Reading mutations in a minibinder against an ester cyclase

The target is an ester cyclase from a Verrucomicrobiota bacterium: MTTPQENKALARRAIDEVWNKGNLAVAREVYGTDFVSHQHSHPNVRDVRGVSALVQFVREFRDAFPDFHDTIDDQVAEGDKVVTRFTSTGTHKGVLMGLPPTNKRATWMGIAIDRIEDGKIVEEWVSWDLFGMMQQLSAIT

The starting design is an 82-residue minibinder: GPFDIFGEAKEFAKELSPEAREYVREVFKGGSDYDREEKREIRERFLKVLGDPELARLAEEYIDFYGLLEFLLALKIMMERE

Predicted starting complex, target first:
Amino acid sequence: MTTPQENKALARRAIDEVWNKGNLAVAREVYGTDFVSHQHSHPNVRDVRGVSALVQFVREFRDAFPDFHDTIDDQVAEGDKVVTRFTSTGTHKGVLMGLPPTNKRATWMGIAIDRIEDGKIVEEWVSWDLFGMMQQLSAIT
Amino acid sequence: GPFDIFGEAKEFAKELSPEAREYVREVFKGGSDYDREEKREIRERFLKVLGDPELARLAEEYIDFYGLLEFLLALKIMMERE
């Protein structure tokens, strides 16, 4: 059974290696086979189910933002859960959710809760500021 | 990806009349800081200006899924990039 400190380290490794470096092979080391991410970006939830779907989700963001970077602003852990508060940044150079490149830089905040089981991330609830990102990628302010 | 809001807004925008397009632009001229009552009025006016019941039903599905202002903003962005 992993400690809160070990659980924080696992969640940090997922961000640092998978999201920040694009080391997608690490995804299978840190995420459980039946992993589910519940995406609570306004106003609806759309699940990302399985490691393959997660890898494609990460790839879409990294292709859209080749300089994509998540900064971990805070972490709290208790029991089998880790809460990570993060700030994402990137310059919009590729297609994102159907939007062609705008070349604008965006910064947005998010909070994720990760559930750890058998030393792997098996479930995640995440919300991030989609509307704010859309505003920054457009001419409207 | 799990969200294709701009792709769907692009296709939906092709069905918009000039009047509907003007309304979408008008929604954001003063910003987007609307309260609950203002959002309800915006939703009602948008659906009315569409005119076509089938188009209005489709718009309601996108609004329920993405959010009112999110969908309208995506429409505005895609209209500007035509």

At the starting site, the binder's N-terminal residues lie against target Arg46, Phe57 and the loop around Met97. Its fourth helix meets target Asn44, and its fifth runs along target Phe131, Met134 and Ser138. Every structure and binding outcome here comes from computation, with no experiment behind it. Each variant mutates the best design so far and is compared with it.

Q: Does G31N+F65H raise, lower or preserve predicted binding?

A: It preserves it, and the starting design stays. Binder loop position 31 has no steady contact either way. In helix 4, His65 gives up phenylalanine's contacts with target Asn44 but hydrogen-bonds to target Arg46, perhaps an even trade.

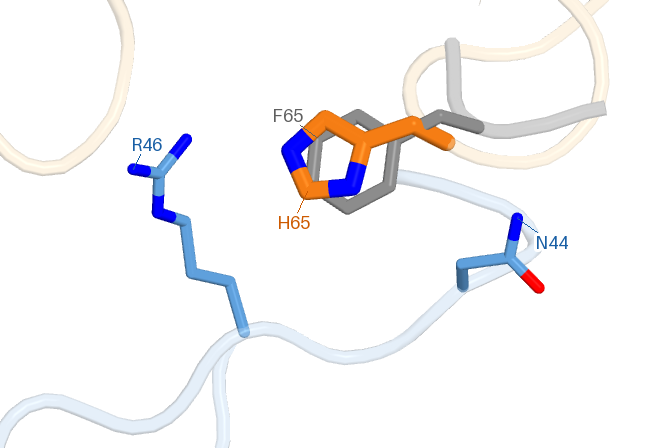
F65H beside target Asn44 and Arg46, with the old side chain gray, the new one orange and target residues blue. Here and below, any dashes link polar atoms that lie close in one sampled model; only those that persist from model to model count as bonds in the text.

Q: So if I introduce D4S+A74L, does predicted binding go down?

A: Yes, it drops sharply, and no reliable pose emerges. Binder Asp4 only grazes the target, as does Ala74 in helix 5, near target Met134. Leucine may be too bulky there, though either mutation could be responsible.

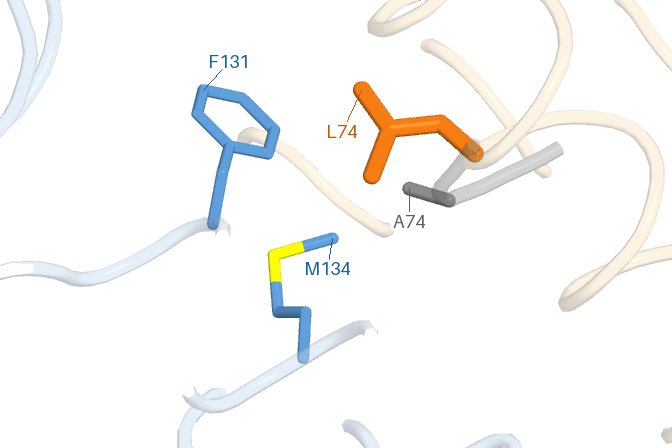
A74L with target Phe131 and Met134.

Q: Is the F3Y+L69Y variant a poorer predicted binder than the best design so far?

A: No, an equivalent one, so it is not adopted. In the binder's opening loop, Tyr3 keeps target Met97, trades Arg46 for Phe57 and Trp128, and hydrogen-bonds to Gln39. Binder Tyr69 rests on target Phe131 as leucine does. Both positions seem to accommodate tyrosine.

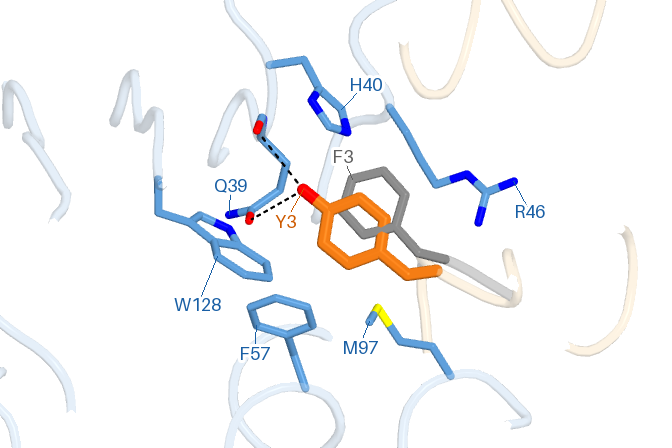
F3Y among target Gln39, Phe57, Met97 and Trp128.

Q: Might the F28M+L73I variant be expected to bind more poorly?

A: Yes, poorer binding is expected, although Met28 in binder helix 2 gains contact with target Phe131. Binder Ile73 keeps target Phe131 and Met134 but exchanges Gln135 for Ser138. Its branched shape may fit less well, but the contacts offer no clear cause.

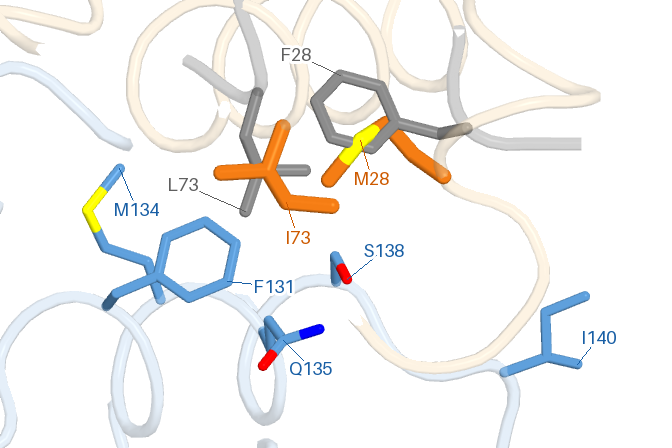
L73I and F28M with target Phe131, Met134, Gln135 and Ser138.

Q: Is predicted binding preserved, improved or reduced following F28Y+Y66L?

A: Greatly reduced, with no trustworthy pose. Binder Phe28 has no steady target contact, and Tyr66 in helix 4 only brushes target His42 and Pro43. These aromatic residues may support the binder's own fold.

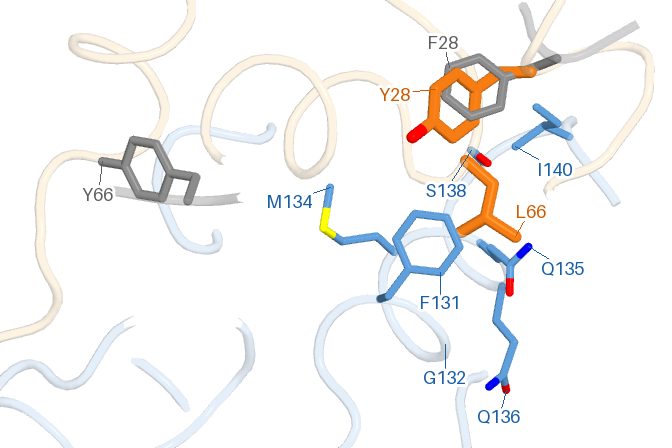
Y66L and F28Y laid onto the earlier pose, with target Phe131, Met134 and Gln135.

Q: Does F3R+R81E raise, lower or preserve predicted binding?

A: It lowers it, and the pose shifts. Binder Arg3 meets target Asn44, abandoning phenylalanine's contacts with Gln39, Arg46 and Met97. At the end of helix 5, Glu81 loses arginine's packing on target Leu99 and its hydrogen bonds to the Pro100 and Pro101 backbone. Either loss could matter.

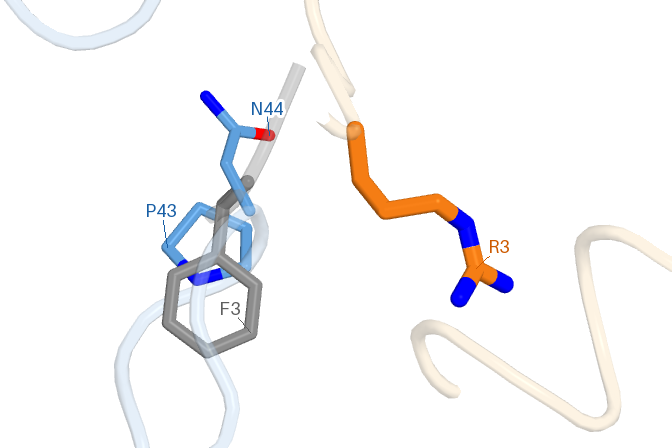
F3R with target Pro43 and Asn44, the old binder laid onto the new pose.

Q: If I introduce D4E+F6M, does predicted binding go down?

A: Yes, steeply, leaving no dependable pose. Binder Asp4 is peripheral, but Phe6 in helix 1 nestles against target Met97, Gly98, Leu99 and Met134, with a backbone hydrogen bond to Met97. Flexible methionine may replace that flat ring poorly.

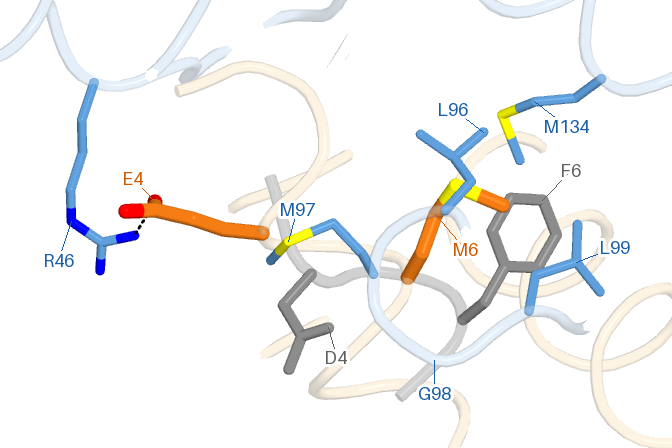
F6M and D4E with target Arg46, Met97, Leu99 and Met134.

Q: Is the P2L+F28K variant a poorer predicted binder?

A: Yes, far poorer, and its placement is uncertain. Binder Pro2 lies on target Val48 and Phe57, with a backbone hydrogen bond to Arg46. Leucine might disturb this, or a charge replacing binder Phe28 might unsettle the fold.

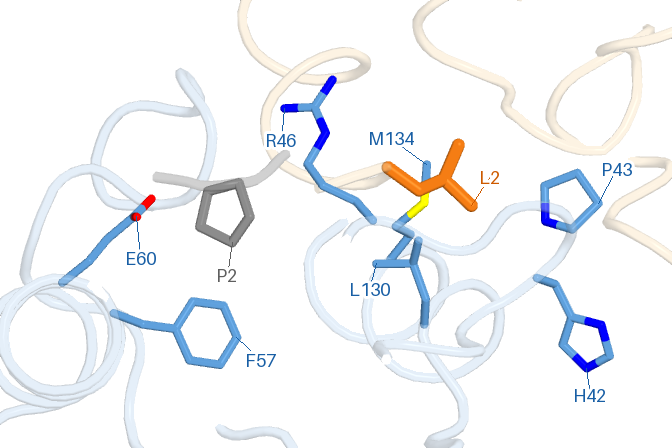
P2L laid onto the earlier pose, with target Arg46, Phe57 and Glu60.

Q: Might F6V+L69F be expected to weaken binding?

A: Yes, much poorer binding is expected, with no convincing pose. Binder position 69, on target Phe131, has already tolerated a ring. Suspicion therefore falls on binder Val6, probably too short to span target Met97, Leu99 and Met134.

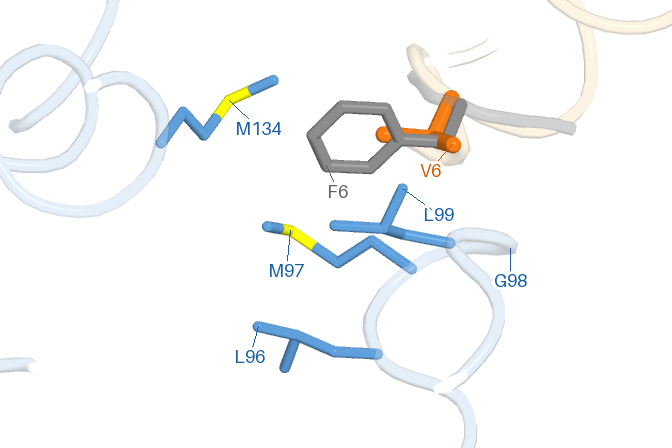
F6V with target Met97, Leu99 and Met134.

Q: Is predicted binding preserved, improved or reduced following G1S+P2M?

A: Improved, and both mutations are carried forward. Binder Ser1 loses glycine's backbone hydrogen bond to target Glu60, while Met2 lies against target Arg46 in place of proline's contacts. Elsewhere, binder Phe65 gains target Val45 and binder Glu70 gains target Met134. The benefit may come from this resettling, since the mutated residues do not explain it.

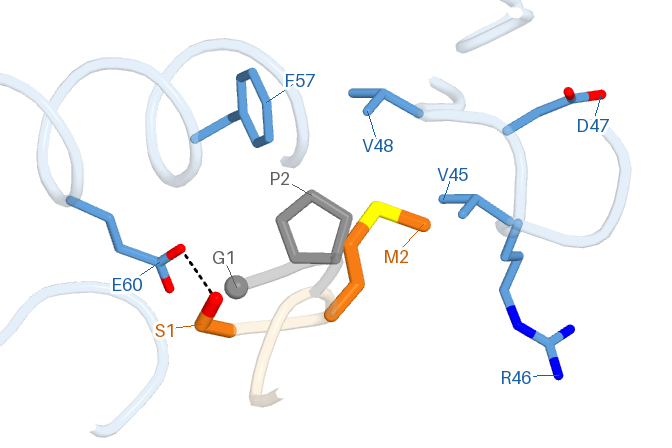
P2M and G1S with target Arg46, Val48, Phe57 and Glu60.

Q: Does I5Y+F6W raise, lower or preserve predicted binding?

A: It lowers it greatly, and no firm pose is found. Binder Ile5 and Phe6 both press on target Met97 and hydrogen-bond to its backbone. Larger rings may crowd this close approach.

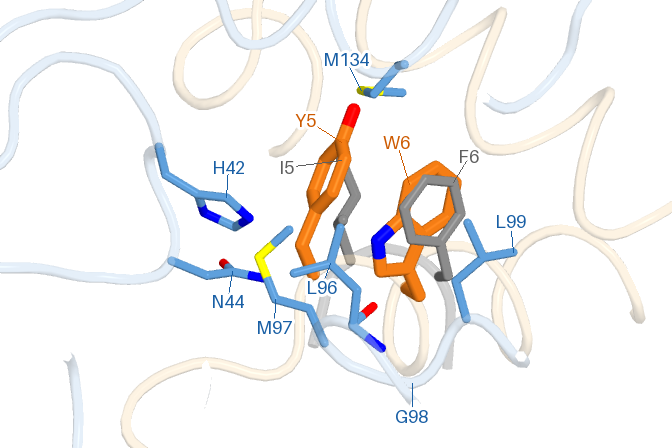
F6W and I5Y with target Met97, Gly98, Leu99 and Met134.

Q: So if I introduce Y66R+E70V, does predicted binding go down?

A: Yes, it falls a long way, without a credible pose. In the best design so far, binder Tyr66 makes a backbone hydrogen bond to target His42, and binder Glu70 lies along target His42, Leu130, Phe131 and Met134. Valine may lack that reach, or losing the tyrosine may be the problem.

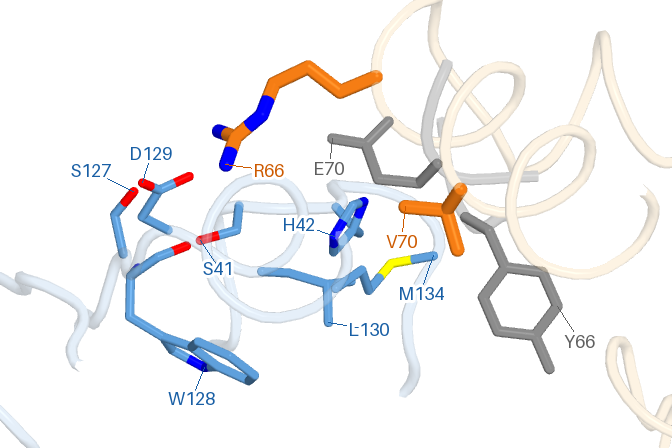
E70V and Y66R laid onto the earlier pose, with target His42, Leu130 and Met134.

Q: Is the D4N+R81M variant a poorer predicted binder?

A: No, it is a better one, and both mutations are kept. Binder Asn4, like aspartate, only skims target Met97 and Gly98. Binder Met81 rests on target Pro100, whereas arginine lies on Leu99, and a nonpolar side chain plausibly suits the proline ring. Binder Lys76 also gains a hydrogen bond to target Ser138. Neither mutation can claim the credit alone.

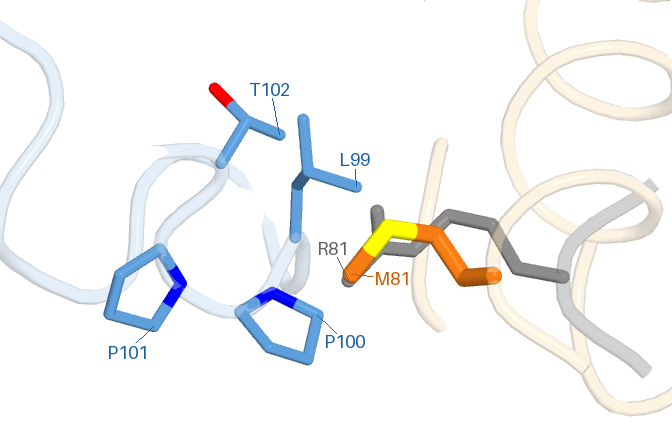
R81M with target Leu99, Pro100 and Pro101.

Q: Might the F6H+G67A variant be expected to bind more poorly?

A: Yes, much poorer binding is expected. Binder His6 retains phenylalanine's contacts and adds a hydrogen bond to the target Met97 backbone, while binder loop residue Ala67 reaches target Pro43. However, binder Lys76 and Glu80 lose their hydrogen bonds to target Ser138. A polar ring may suit the greasy patch poorly, or the added methyl may displace helix 5.

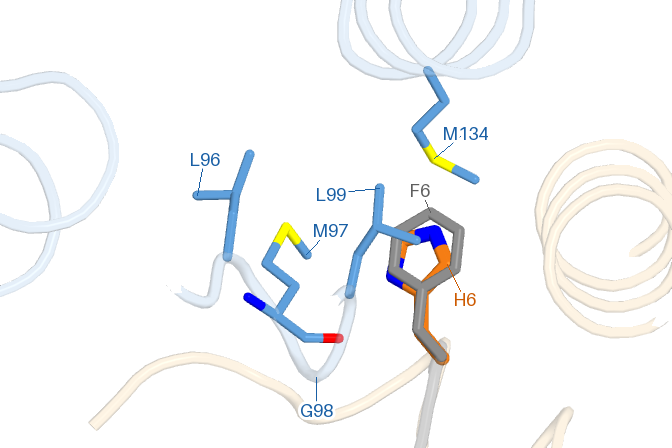
F6H with target Met97, Gly98, Leu99 and Met134.

Q: Is predicted binding preserved, improved or reduced following M2A+F65Y?

A: Reduced. In the best design so far, binder Met2 now reaches target Val45, Phe57, Phe61, Met97 and Leu130, and alanine holds none of them. Binder Tyr65 stays against target Asn44 and adds Val45, though its backbone hydrogen bond goes. Vacating the hydrophobic pocket is the likelier cost.

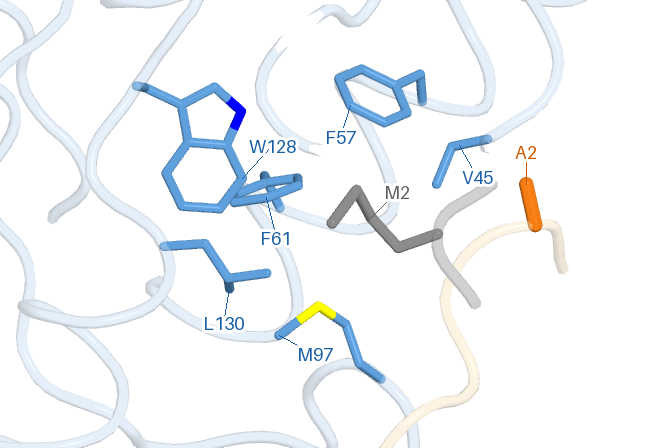
M2A among target Val45, Phe57, Phe61, Met97 and Leu130.

Q: Does N4P+F6Y raise, lower or preserve predicted binding?

A: It lowers it. Binder Pro4 remains marginal and Tyr6 keeps phenylalanine's contacts, but binder Met2 slips off target Phe61 and Met97. The rigid proline or the added hydroxyl may pull the N-terminus out of position.

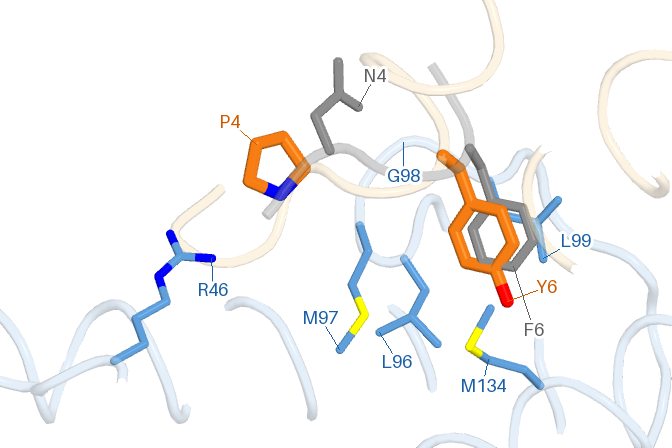
F6Y and N4P with target Met97, Gly98, Leu99 and Met134.

Q: If I introduce N4D+A74N, does predicted binding go down?

A: Yes, heavily, and no pose can be trusted. Binder Asp4 restores a residue that earlier designs accommodate. That points toward binder Asn74, which puts a larger, polar group where alanine just touches target Met134.

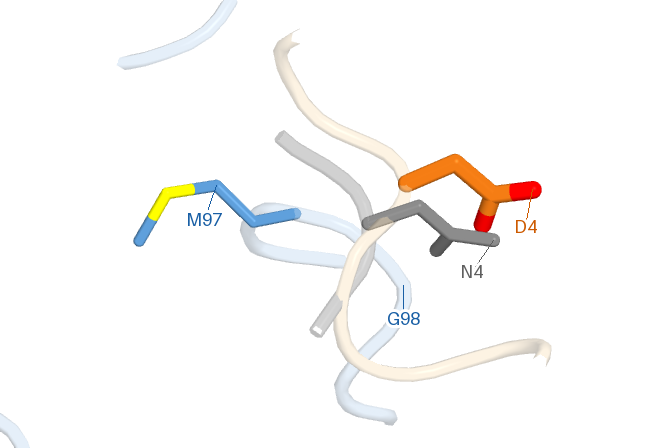
N4D with target Met97 and Gly98.

Q: Is the F6T+M81T variant a poorer predicted binder?

A: Yes, far poorer, with its pose unresolved. Small, polar threonine probably cannot cover target Met97, Leu99 and Met134 as binder Phe6 does, and may not reach target Pro100 from binder position 81.

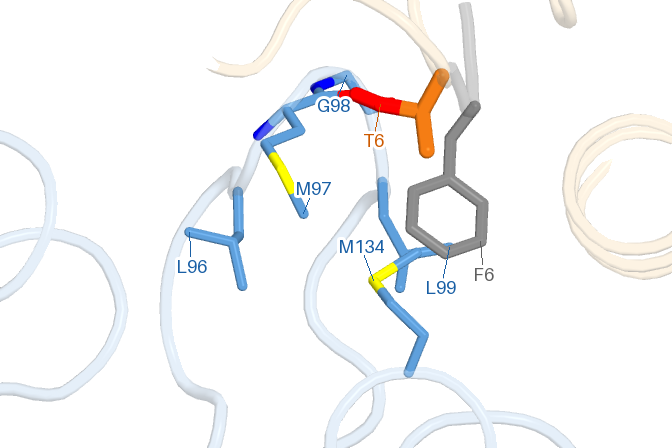
F6T with target Met97, Leu99 and Met134.

Q: Might the F65M+L69R variant be expected to bind more poorly?

A: No, binding should be similar, and the best design so far stays. Binder Met65 leaves target Asn44 and makes a backbone hydrogen bond to His42. Binder Arg69 still lies on target Phe131, presumably using its long hydrocarbon stem.

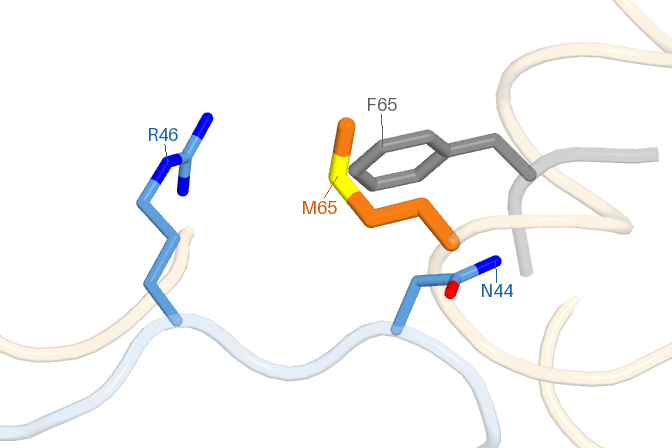
F65M with target Asn44 and Arg46.

The best design overall carries G1S+P2M+D4N+R81M and is predicted to bind far better than the start, with a confidently modelled interface: SMFNIFGEAKEFAKELSPEAREYVREVFKGGSDYDREEKREIRERFLKVLGDPELARLAEEYIDFYGLLEFLLALKIMMEME

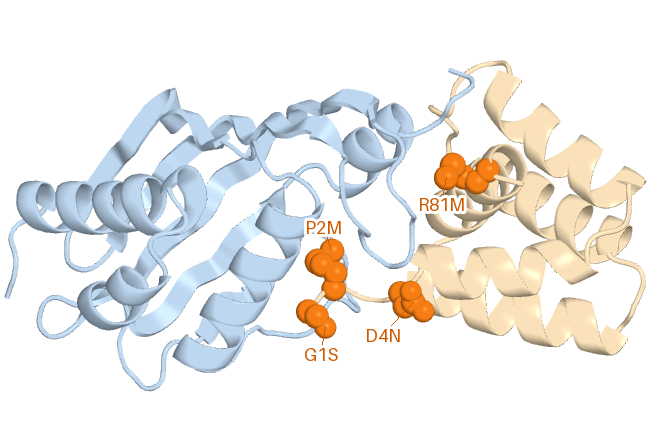
The final complex, with the target pale blue, the binder pale orange and side chains that differ from the start as orange spheres.

The predictions favor a hydrophobic N-terminus on the binder: methionine at 2 reaching target Phe57, Phe61 and Leu130, an aromatic ring at 3, and Ile5 and Phe6 against the target's Met97 loop. Every variant replacing Phe6 fares worse, although each carries a second mutation.

Along binder helix 5, they favor Leu73 on target Phe131 and Met134, a small Ala74, polar Lys76 and Glu80 hydrogen-bonding to target Ser138, and methionine at 81 on target Pro100. Binder positions 65 and 69 appear to accept varied chemistry.

The predictions argue against a short side chain at binder position 2, charge at 3 and bulk at 74. They also favor leaving binder Phe28, Tyr66 and Glu70 alone, even where a residue's own contact with the target is slight.